# Redesigning a nanobody against a Thermomonas SRPBCC family protein

Target, an SRPBCC family protein from Thermomonas: MANRNWVLAGMLVALPAIAEDVAFEGHTLEVDASREARPIMGMRGTRYSIPGSASQIVGRVQYCAAQQPAAITIESVDAEAGRLVAGSRAAYRQKGRRSVRARMTVETGEGNFLVVFTDLATASADTGGFAPLIQQDGAGWESALEAVIGIEQPLLDCMFR

Starting nanobody, numbered sequentially along the chain: QVQLQESGGGLVQAGDSLRLSCAASGRTDSIRTTGWFRQAPGKEREFVAGILWPNGNTHYADFVKGRFTISRDNVKNTVYLQMNSLKPEDTAVYYCAAGNYFGFTTRPEKYDYWGQGTQVTVSS

Folding the sequences together gives this model.
């Protein structure tokens, strides 16, 4: 019995990410609990109710975000899909000056919107190198996320004016 | 410059309902959010529910599981907490808190004004 070479189809089997939801300051953190470092993959806020169609609400989000030019840089607006994507950043203090950055995505629907932060990273003002947020004692993730929530406050104030 | 007064607490049996009120007075035009907190003996103060004043959006702690409802009467500047299906573990002093913070936070230090609290005791 002679075995011939066989070629297996080269498929990369992606295992599902193990996400753990963690409550923080009226927000929900998505934490990758499958990794020892427990990186914080995202933070989503409350789904807010507001009058308007998805396209009208994303237009208002665009207007309100543009009022925060130091903290928010709009990257894309898709009024048909009801989606805005922006870079966001804030300075804060934790044993010295630090910066946090995140991708801000706003998803709008009929009469509602949701703000989601992803690609969360923090840096010391002294070193400047950004590193991901990790949910570990002493890593300072709480102060960084409070700074990100601070970006949200003027946006929400404008939205509900 | 804002004063908060809770009322409606008392002694009830498990399964009963209570309605707490939080009347706001003073310069209430600065209020953006009101939250209910509770503190059981030997435990830290914990968030129960919150309501935004401009639009009535609400947020609840996970342990509420649909048993409590927060609401607001903007004519009376009064926030209510309707508590149904009460359990002995709901026994605590309930505090009303208010602030100009937009959104919902579970950190007590973010709230500028506090009531004196009202006792809720649920016997089995």
């Amino acid at each position: 019995m002679a075995n011939r070479n066989w070629v297996l189809a080269g498929m990369l089997v992606a295992l599902p990410a193990i996400a753990e939801d963690v409550a923080f300051e009226g927000h929900t953190l998505e934490v990758d609990a499958s990794r020892e470092a427990r990186p914080i993959m995202g933070m989503r806020g409350t789904r807010y109710s507001i009058p308007g169609s998805a396209s009208q609400i994303v237009g208002r989000v665009q207007y309100c975000a543009a009022q925060q030019p130091a903290a928010i840089t709009i990257e894309s607006v898709d009024a048909e899909a009801g989606r805005l994507v922006a870079g966001s950043r804030a300075a804060y203090r934790q044993k010295g000056r630090r910066s946090v950055r995140a991708r801000m995505t706003v998803e709008t629907g009929e009469g509602n919107f949701l703000v989601v932060f992803t690609d969360l990273a923090t840096a010391s003002a002294d070193t400047g190198g950004f590193a991901p947020l990790i949910q570990q004692d002493g890593a300072g993730w709480e102060s960084a996320l409070e700074a990100v929530i601070g970006i949200e406050q003027p946006l929400l104030d404008c939205m509900f004016r | 410059q804002v004063q908060l007064q809770e009322s409606g607490g008392g002694l009830v049996q498990a399964g009963d309902s209570l309605r707490l009120s939080c009347a706001a007075s003073g310069r209430t035009d600065s209020i953006r959010t009101t939250g209910w907190f509770r503190q059981a003996p030997g435990k830290e103060r914990e968030f129960v529910a919150g309501i935004l004043w401009p639009n009535g959006n609400t947020h609840y702690a996970d342990f509420v599981k649909g048993r409590f409802t927060i609401s607001r009467d903007n004519v009376k500047n009064t926030v209510y907490l309707q508590m149904n299906s009460l359990k002995p573990e709901d026994t605590a002093v309930y505090y009303c808190a208010a602030g100009n913070y937009f959104g919902f936070t579970t950190r007590p230090e973010k709230y500028d004004y506090w009531g004196q609290g009202t006792q809720v005791t649920v016997s089995s």

All structures and binding effects described here were computed, not measured.

## 1. p.Tyr101Phe + p.Phe104Asp

In the nanobody's CDR3, Tyr101 rested against target Gln153, and Phe104 against target Thr46. The calculation disfavored the mutant relative to the starting baseline and gave no reliable pose. Replacing a nonpolar ring with a carboxylate near the target's acidic Glu25 may have been costly.

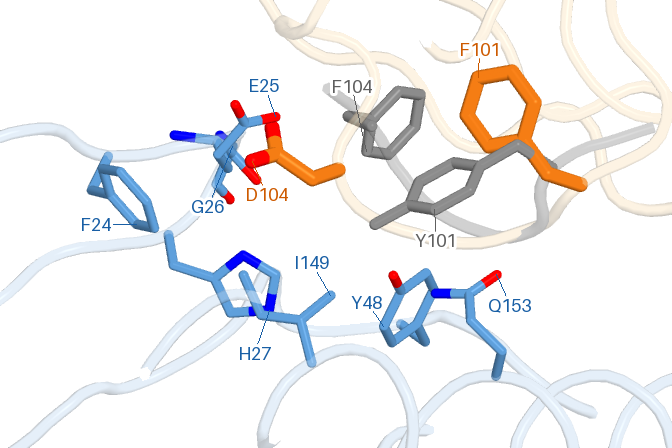
p.Tyr101Phe + p.Phe104Asp on the baseline pose near target Glu25, Tyr48 and Gln153, with old side chains gray, new ones orange and target residues blue. Throughout, dashed lines are the polar contacts of just the one model drawn; the text follows the consensus of the predictions, so the two can differ.

## 2. p.Phe104Gly + p.Arg107Met

Besides Phe104's contact with target Thr46, this pair involved CDR3 Arg107, which lay against target Glu25 and formed a salt bridge with Glu146. The mutant was expected to be a weaker binder, and its placement was uncertain. Losing the ring, the charge or both could explain this.

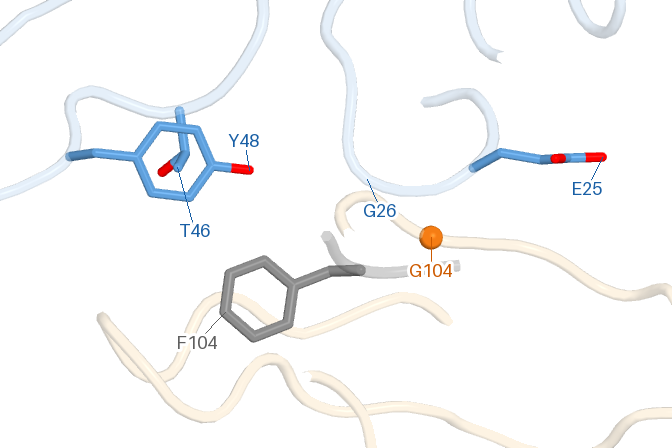
p.Phe104Gly near target Glu25, Gly26, Thr46 and Tyr48.

## 3. p.Asn55Asp + p.Thr105Asn

CDR2 Asn55 touched target Phe160, while CDR3 Thr105 hydrogen-bonded to target Glu25. The modelled interface improved, making this the baseline. Asp55 hydrogen-bonded to the target's Ser49 backbone, and Asn105 rested on Glu25. Nanobody Asn57 now reached Thr46 and the Arg47 backbone, and nanobody Arg32 paired with target Asp157. A carboxylate accepts backbone hydrogen bonds well, so Asp55 may have anchored CDR2.

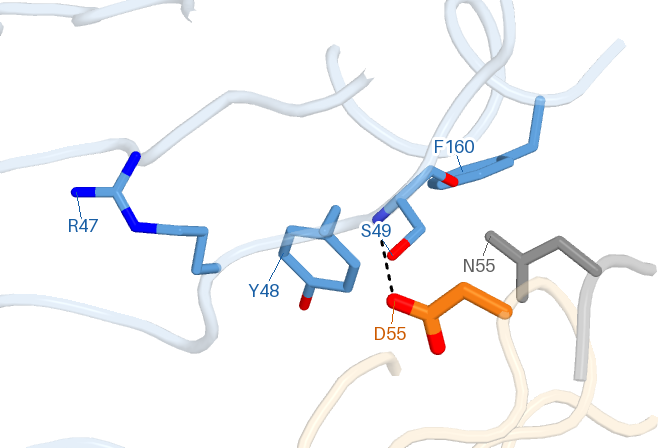
p.Asn55Asp beside target Arg47, Tyr48, Ser49 and Phe160.

## 4. p.Pro54Ser + p.Asp55Asn

CDR2 Pro54 sat against target Phe160, with Asp55 holding the Ser49 backbone. The changes were predicted to destabilize the complex severely, leaving no dependable pose. Serine probably gave up proline's rigidity and nonpolar contact, while asparagine may have held Ser49 less well.

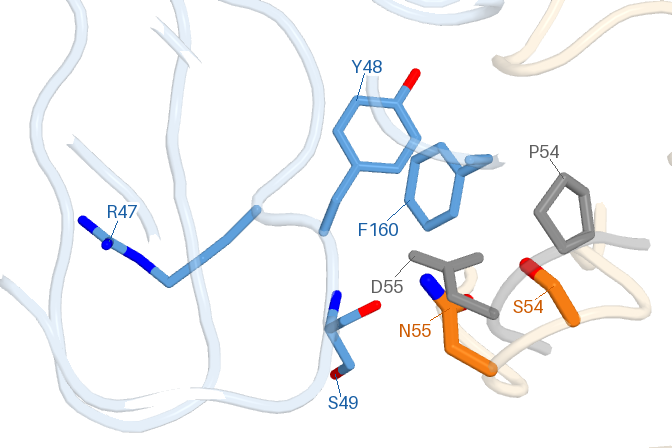
p.Pro54Ser + p.Asp55Asn near target Tyr48, Ser49 and Phe160.

## 5. p.Asp55Ile + p.Asn57Arg

Nanobody Asp55 and Asn57 hydrogen-bonded to the target backbone at Ser49 and Arg47, respectively. The modelled interaction got much weaker, with no trustworthy placement. Isoleucine's side chain cannot hydrogen-bond, and arginine was probably too long for this close approach.

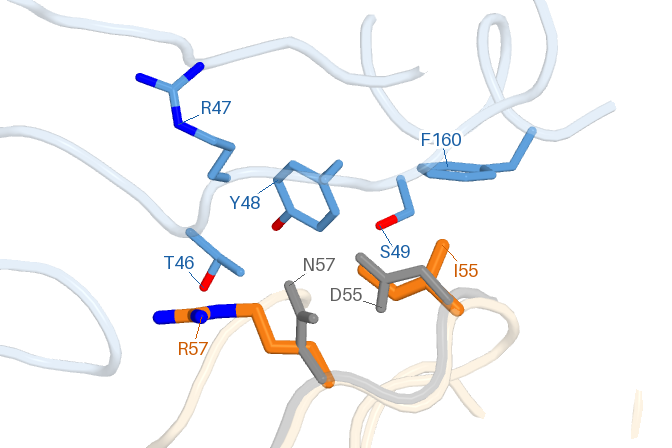
p.Asp55Ile + p.Asn57Arg on the baseline pose, near target Thr46, Arg47 and Ser49.

## 6. p.Tyr101Thr + p.Phe102Trp

Nanobody Tyr101 now only grazed target Gln153. Phe102 made a backbone hydrogen bond to Gln153 and lay on Leu156, Asp157 and Phe160 of the same helix. The calculation disfavored the pair. Thr101 remained marginal, while Trp102 reached target Tyr48 and hydrogen-bonded to Asp157, so the contacts did not explain the loss.

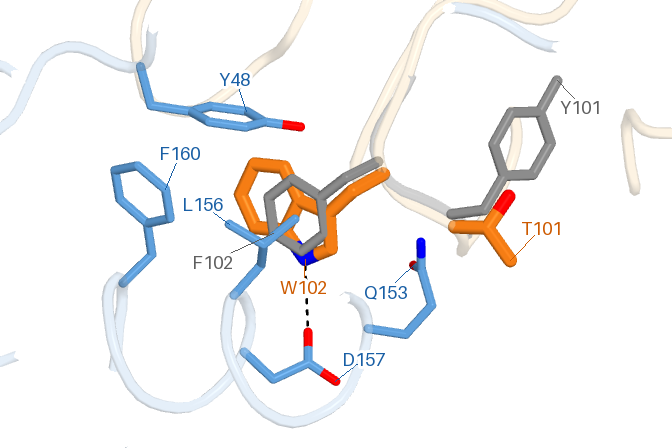
p.Tyr101Thr + p.Phe102Trp near target Tyr48, Gln153, Asp157 and Phe160.

## 7. p.Asn57Ile + p.Phe102Lys

Nanobody Asn57 held the target's Thr46–Arg47 loop, and Phe102 covered its helix. A far weaker binder was expected, and no pose was convincing. Isoleucine would forfeit the Arg47 hydrogen bond, and lysine might have put charge against Leu156 and Phe160.

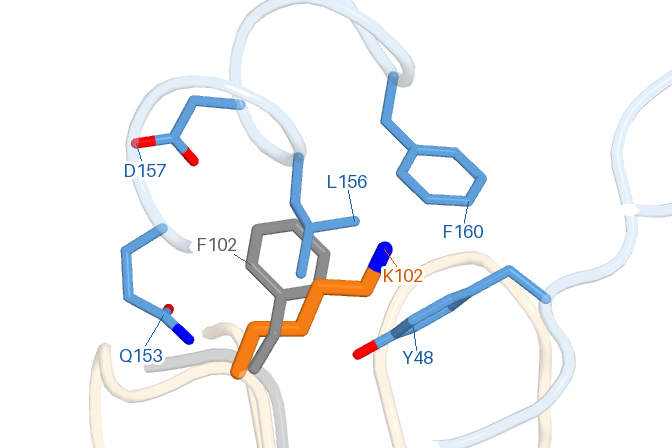
p.Phe102Lys on the baseline pose, near target Leu156, Asp157 and Phe160.

## 8. p.Gly103Ile + p.Phe104Gly

In CDR3, Gly103 brushed target Tyr48, and Phe104 shared a main-chain hydrogen bond with target Gly26. The modelled interface deteriorated sharply, and the pose became unreliable. Moving the glycine along and inserting a branched residue may have distorted the loop.

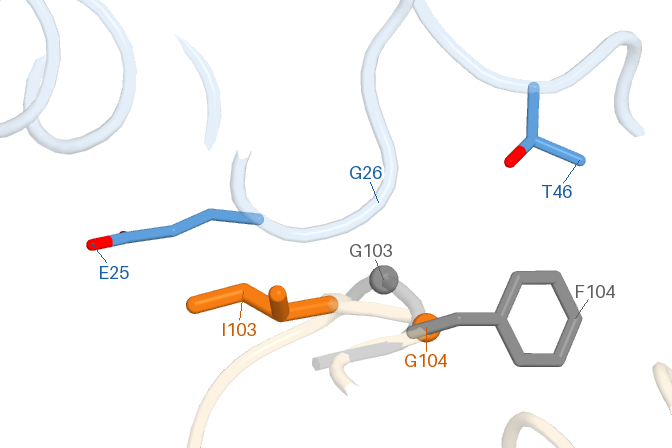
p.Gly103Ile + p.Phe104Gly near target Glu25, Gly26 and Thr46.

## 9. p.Leu52Gly + p.Asn57Ile

CDR2 Leu52 leaned on target Tyr48, next to Asn57's contacts with Thr46 and Arg47. The calculation strongly disfavored this mutant and could not place it with confidence. CDR2 had presumably lost both nonpolar support and a polar anchor.

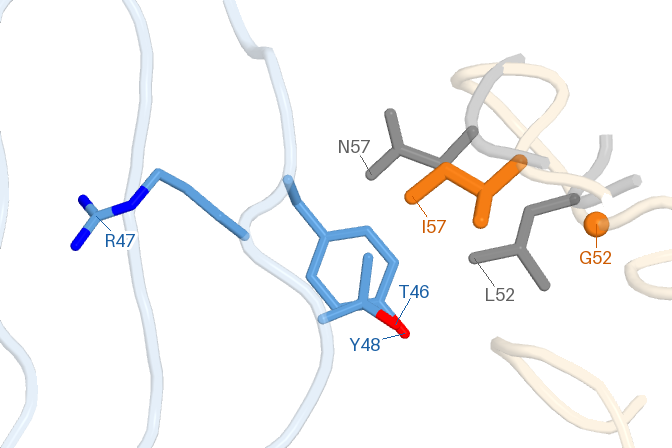
p.Leu52Gly + p.Asn57Ile near target Thr46, Arg47 and Tyr48.

## 10. p.Phe102Leu + p.Gly103Tyr

Nanobody Phe102 lay along the target helix, while Gly103 scarcely met Tyr48. The modelled interaction got weaker. Leu102 kept the helix contacts and added a backbone hydrogen bond to target Tyr48, and Tyr103 reached target His27 and Ile149. Replacing glycine may have strained the loop, though the contacts themselves showed no penalty.

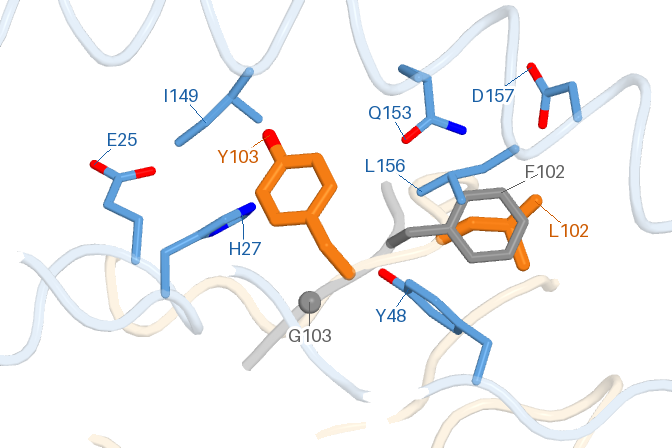
p.Phe102Leu + p.Gly103Tyr near target His27, Tyr48, Ile149 and Leu156.

## 11. p.Leu52Phe + p.Lys110Leu

Nanobody Leu52 touched target Tyr48, and CDR3 Lys110 formed a salt bridge with target Glu146. The mutations were predicted to destabilize the complex. Phe52 reached both Tyr48 and Phe160, but Leu110 found no lasting partner. Nanobody Phe102 also lost Phe160, and Phe104 its bond to Gly26. The missing charge pair was a plausible cause.

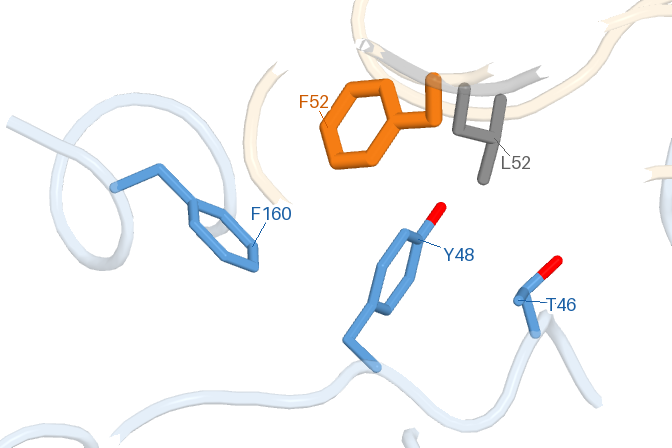
p.Leu52Phe near target Thr46, Tyr48 and Phe160.

## 12. p.Tyr101Arg + p.Phe104Leu

Nanobody Tyr101 made only a glancing contact with target Gln153, and Phe104's backbone bonded to Gly26. This mutant was expected to be a much stronger binder and became the baseline. Arg101 lay against Gln153 and formed a salt bridge with target Glu146, which nanobody Arg107 released. Leu104 merely skimmed Gly26, while Lys110 gained contact with target Glu25. Arginine's reach and charge probably suited this acidic patch, although its effect was not isolated.

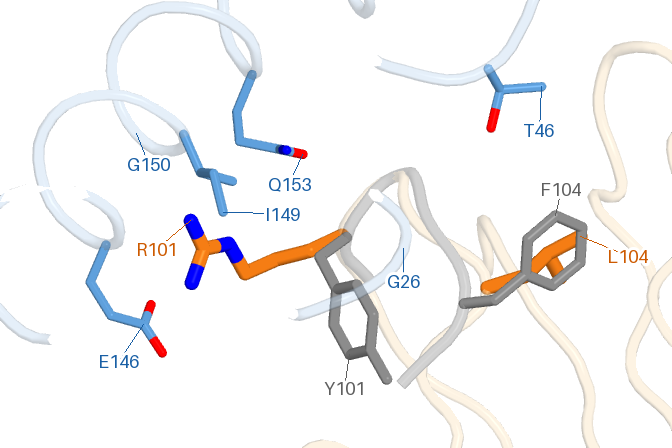
p.Tyr101Arg + p.Phe104Leu near target Gly26, Glu146 and Gln153.

## 13. p.Asp55Asn + p.Asn57Tyr

Nanobody Asp55 contacted target Ser49 and Phe160, and Asn57 still held Thr46 and Arg47. The modelled interface deteriorated greatly, with no credible pose. A bulky ring at 57 probably could not reproduce the amide's approach to the backbone, and losing the charge at 55 may have added to the cost.

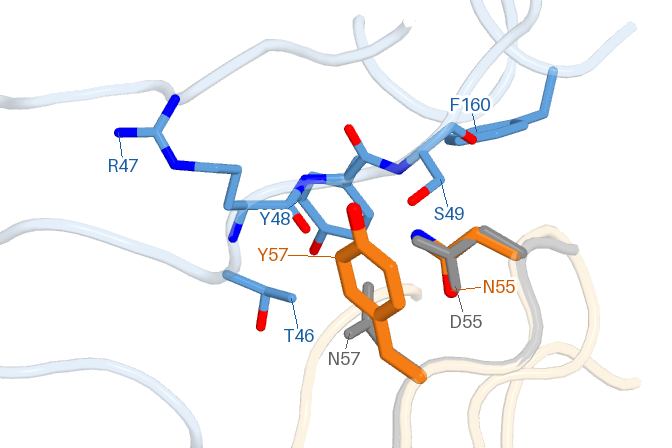
p.Asp55Asn + p.Asn57Tyr on the baseline pose, near target Thr46, Arg47 and Ser49.

## 14. p.Asn57Leu + p.Phe102Met

Nanobody Asn57 hydrogen-bonded to target Arg47, and Phe102 now spanned Tyr48 and the helix. The pair was heavily disfavored by the calculation. Leu57 kept Thr46 but lost the hydrogen bond, while Met102 retained much of the packing. Salt bridges rearranged, with nanobody Arg101 replacing Arg32 at target Asp157. Since leucine resembles asparagine in size, lost polarity seemed a likely culprit.

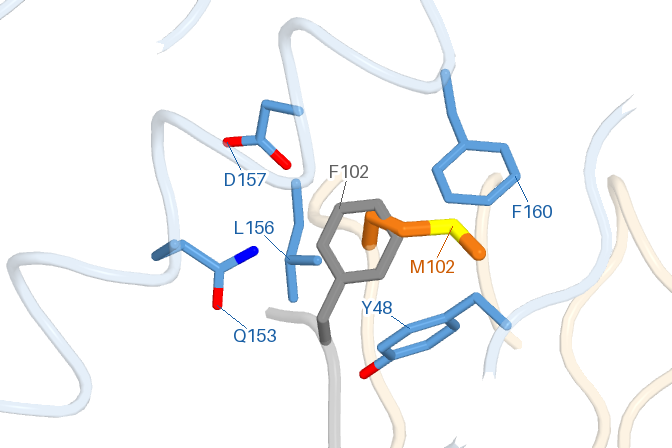
p.Phe102Met near target Tyr48, Leu156, Asp157 and Phe160.

## 15. p.Phe102Asn + p.Arg107Lys

Nanobody Phe102 covered target Tyr48 and the helix, whereas Arg107 had no persistent contact. The modelled interaction got stronger, and the mutant became the baseline.

The pose shifted. Asn102 kept the helix packing and hydrogen-bonded to the backbone at target Leu156 and Asp157, while Lys107 formed salt bridges with Glu25 and Glu146. These polar gains apparently outweighed the loss of nanobody Asp55's hold on Ser49 and Arg32's on Asp157.

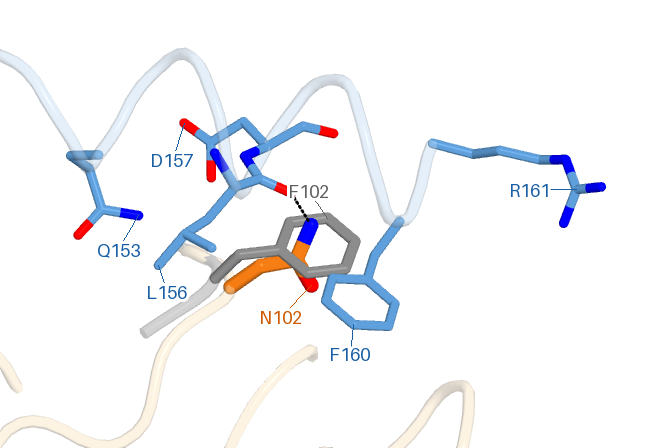
p.Phe102Asn, with the old binder laid onto the new pose, near target Gln153, Leu156, Asp157 and Phe160.

## 16. p.Leu52Tyr + p.Leu104Phe

Nanobody Leu52 now touched target Tyr48 and Phe160, while Leu104 lay on Thr46 and Tyr48. The mutations were predicted to stabilize the complex and were carried forward. Tyr52 kept both aromatic partners, and the restored Phe104 settled on Gly26, retaining a backbone bond to Tyr48. Nanobody Asp55 and Asn57 regained the Ser49 and Arg47 backbone bonds, suggesting that the rings helped seat CDR2.

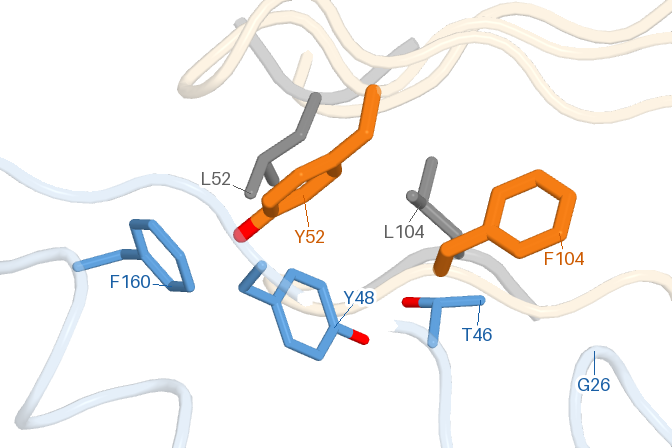
p.Leu52Tyr + p.Leu104Phe near target Gly26, Tyr48 and Phe160.

## 17. p.Asn57His + p.Phe104Trp

Nanobody Asn57 hydrogen-bonded to target Arg47 and Ser49, and Phe104 rested on Gly26. A much weaker binder was expected. His57 lay against Thr46 and Tyr48 without those bonds, Trp104 added packing on Tyr48, and nanobody Asn105 lost a hydrogen bond to Glu25. Extra bulk apparently could not replace the polar contacts.

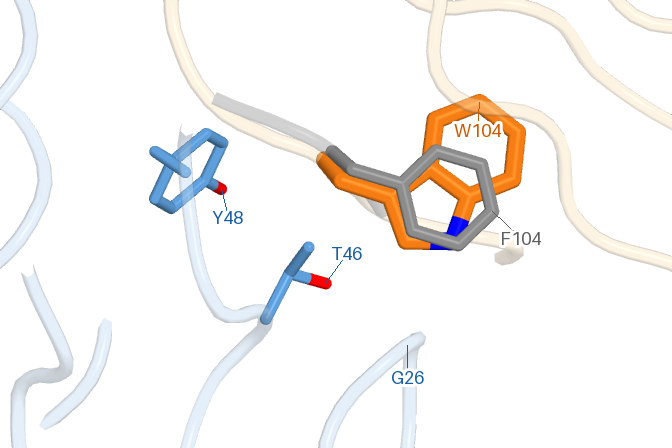
p.Phe104Trp near target Gly26, Thr46 and Tyr48.

## What the predictions favor

Mutant 16 was the best overall, with a confidently modelled interface and far stronger predicted binding than the start.

Final nanobody: QVQLQESGGGLVQAGDSLRLSCAASGRTDSIRTTGWFRQAPGKEREFVAGIYWPDGNTHYADFVKGRFTISRDNVKNTVYLQMNSLKPEDTAVYYCAAGNRNGFNTKPEKYDYWGQGTQVTVSS

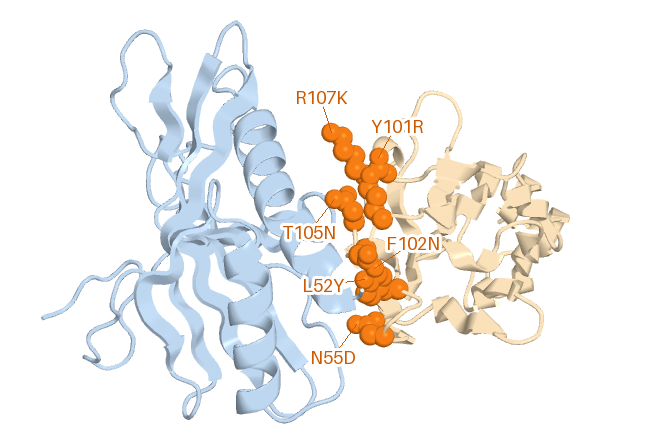
The final complex, with the target pale blue, the nanobody pale orange and side chains differing from the start as orange spheres.

Because mutations came in pairs, individual preferences remained inferences. In CDR2, the predictions favored Tyr52 and Pro54 against the target's aromatic Tyr48–Phe160 patch, with short, polar Asp55 and Asn57 bonding to its Arg47–Ser49 stretch. Every mutant replacing Asn57 was strongly disfavored.

In CDR3, they favored Asn102 hydrogen-bonding to the target helix, a flexible Gly103, and phenylalanine or leucine at 104 near target Gly26. Target Glu25 and Glu146 suited polar Asn105 and positive Lys107 and Lys110. Arg101 arrived with the largest gain, though it was not among the final contacts.

The predictions argued against bulky or nonpolar residues at 55 and 57, glycine at 52 or 104, aspartate at 104, large residues at 103, and removing positive charge near the target's glutamates.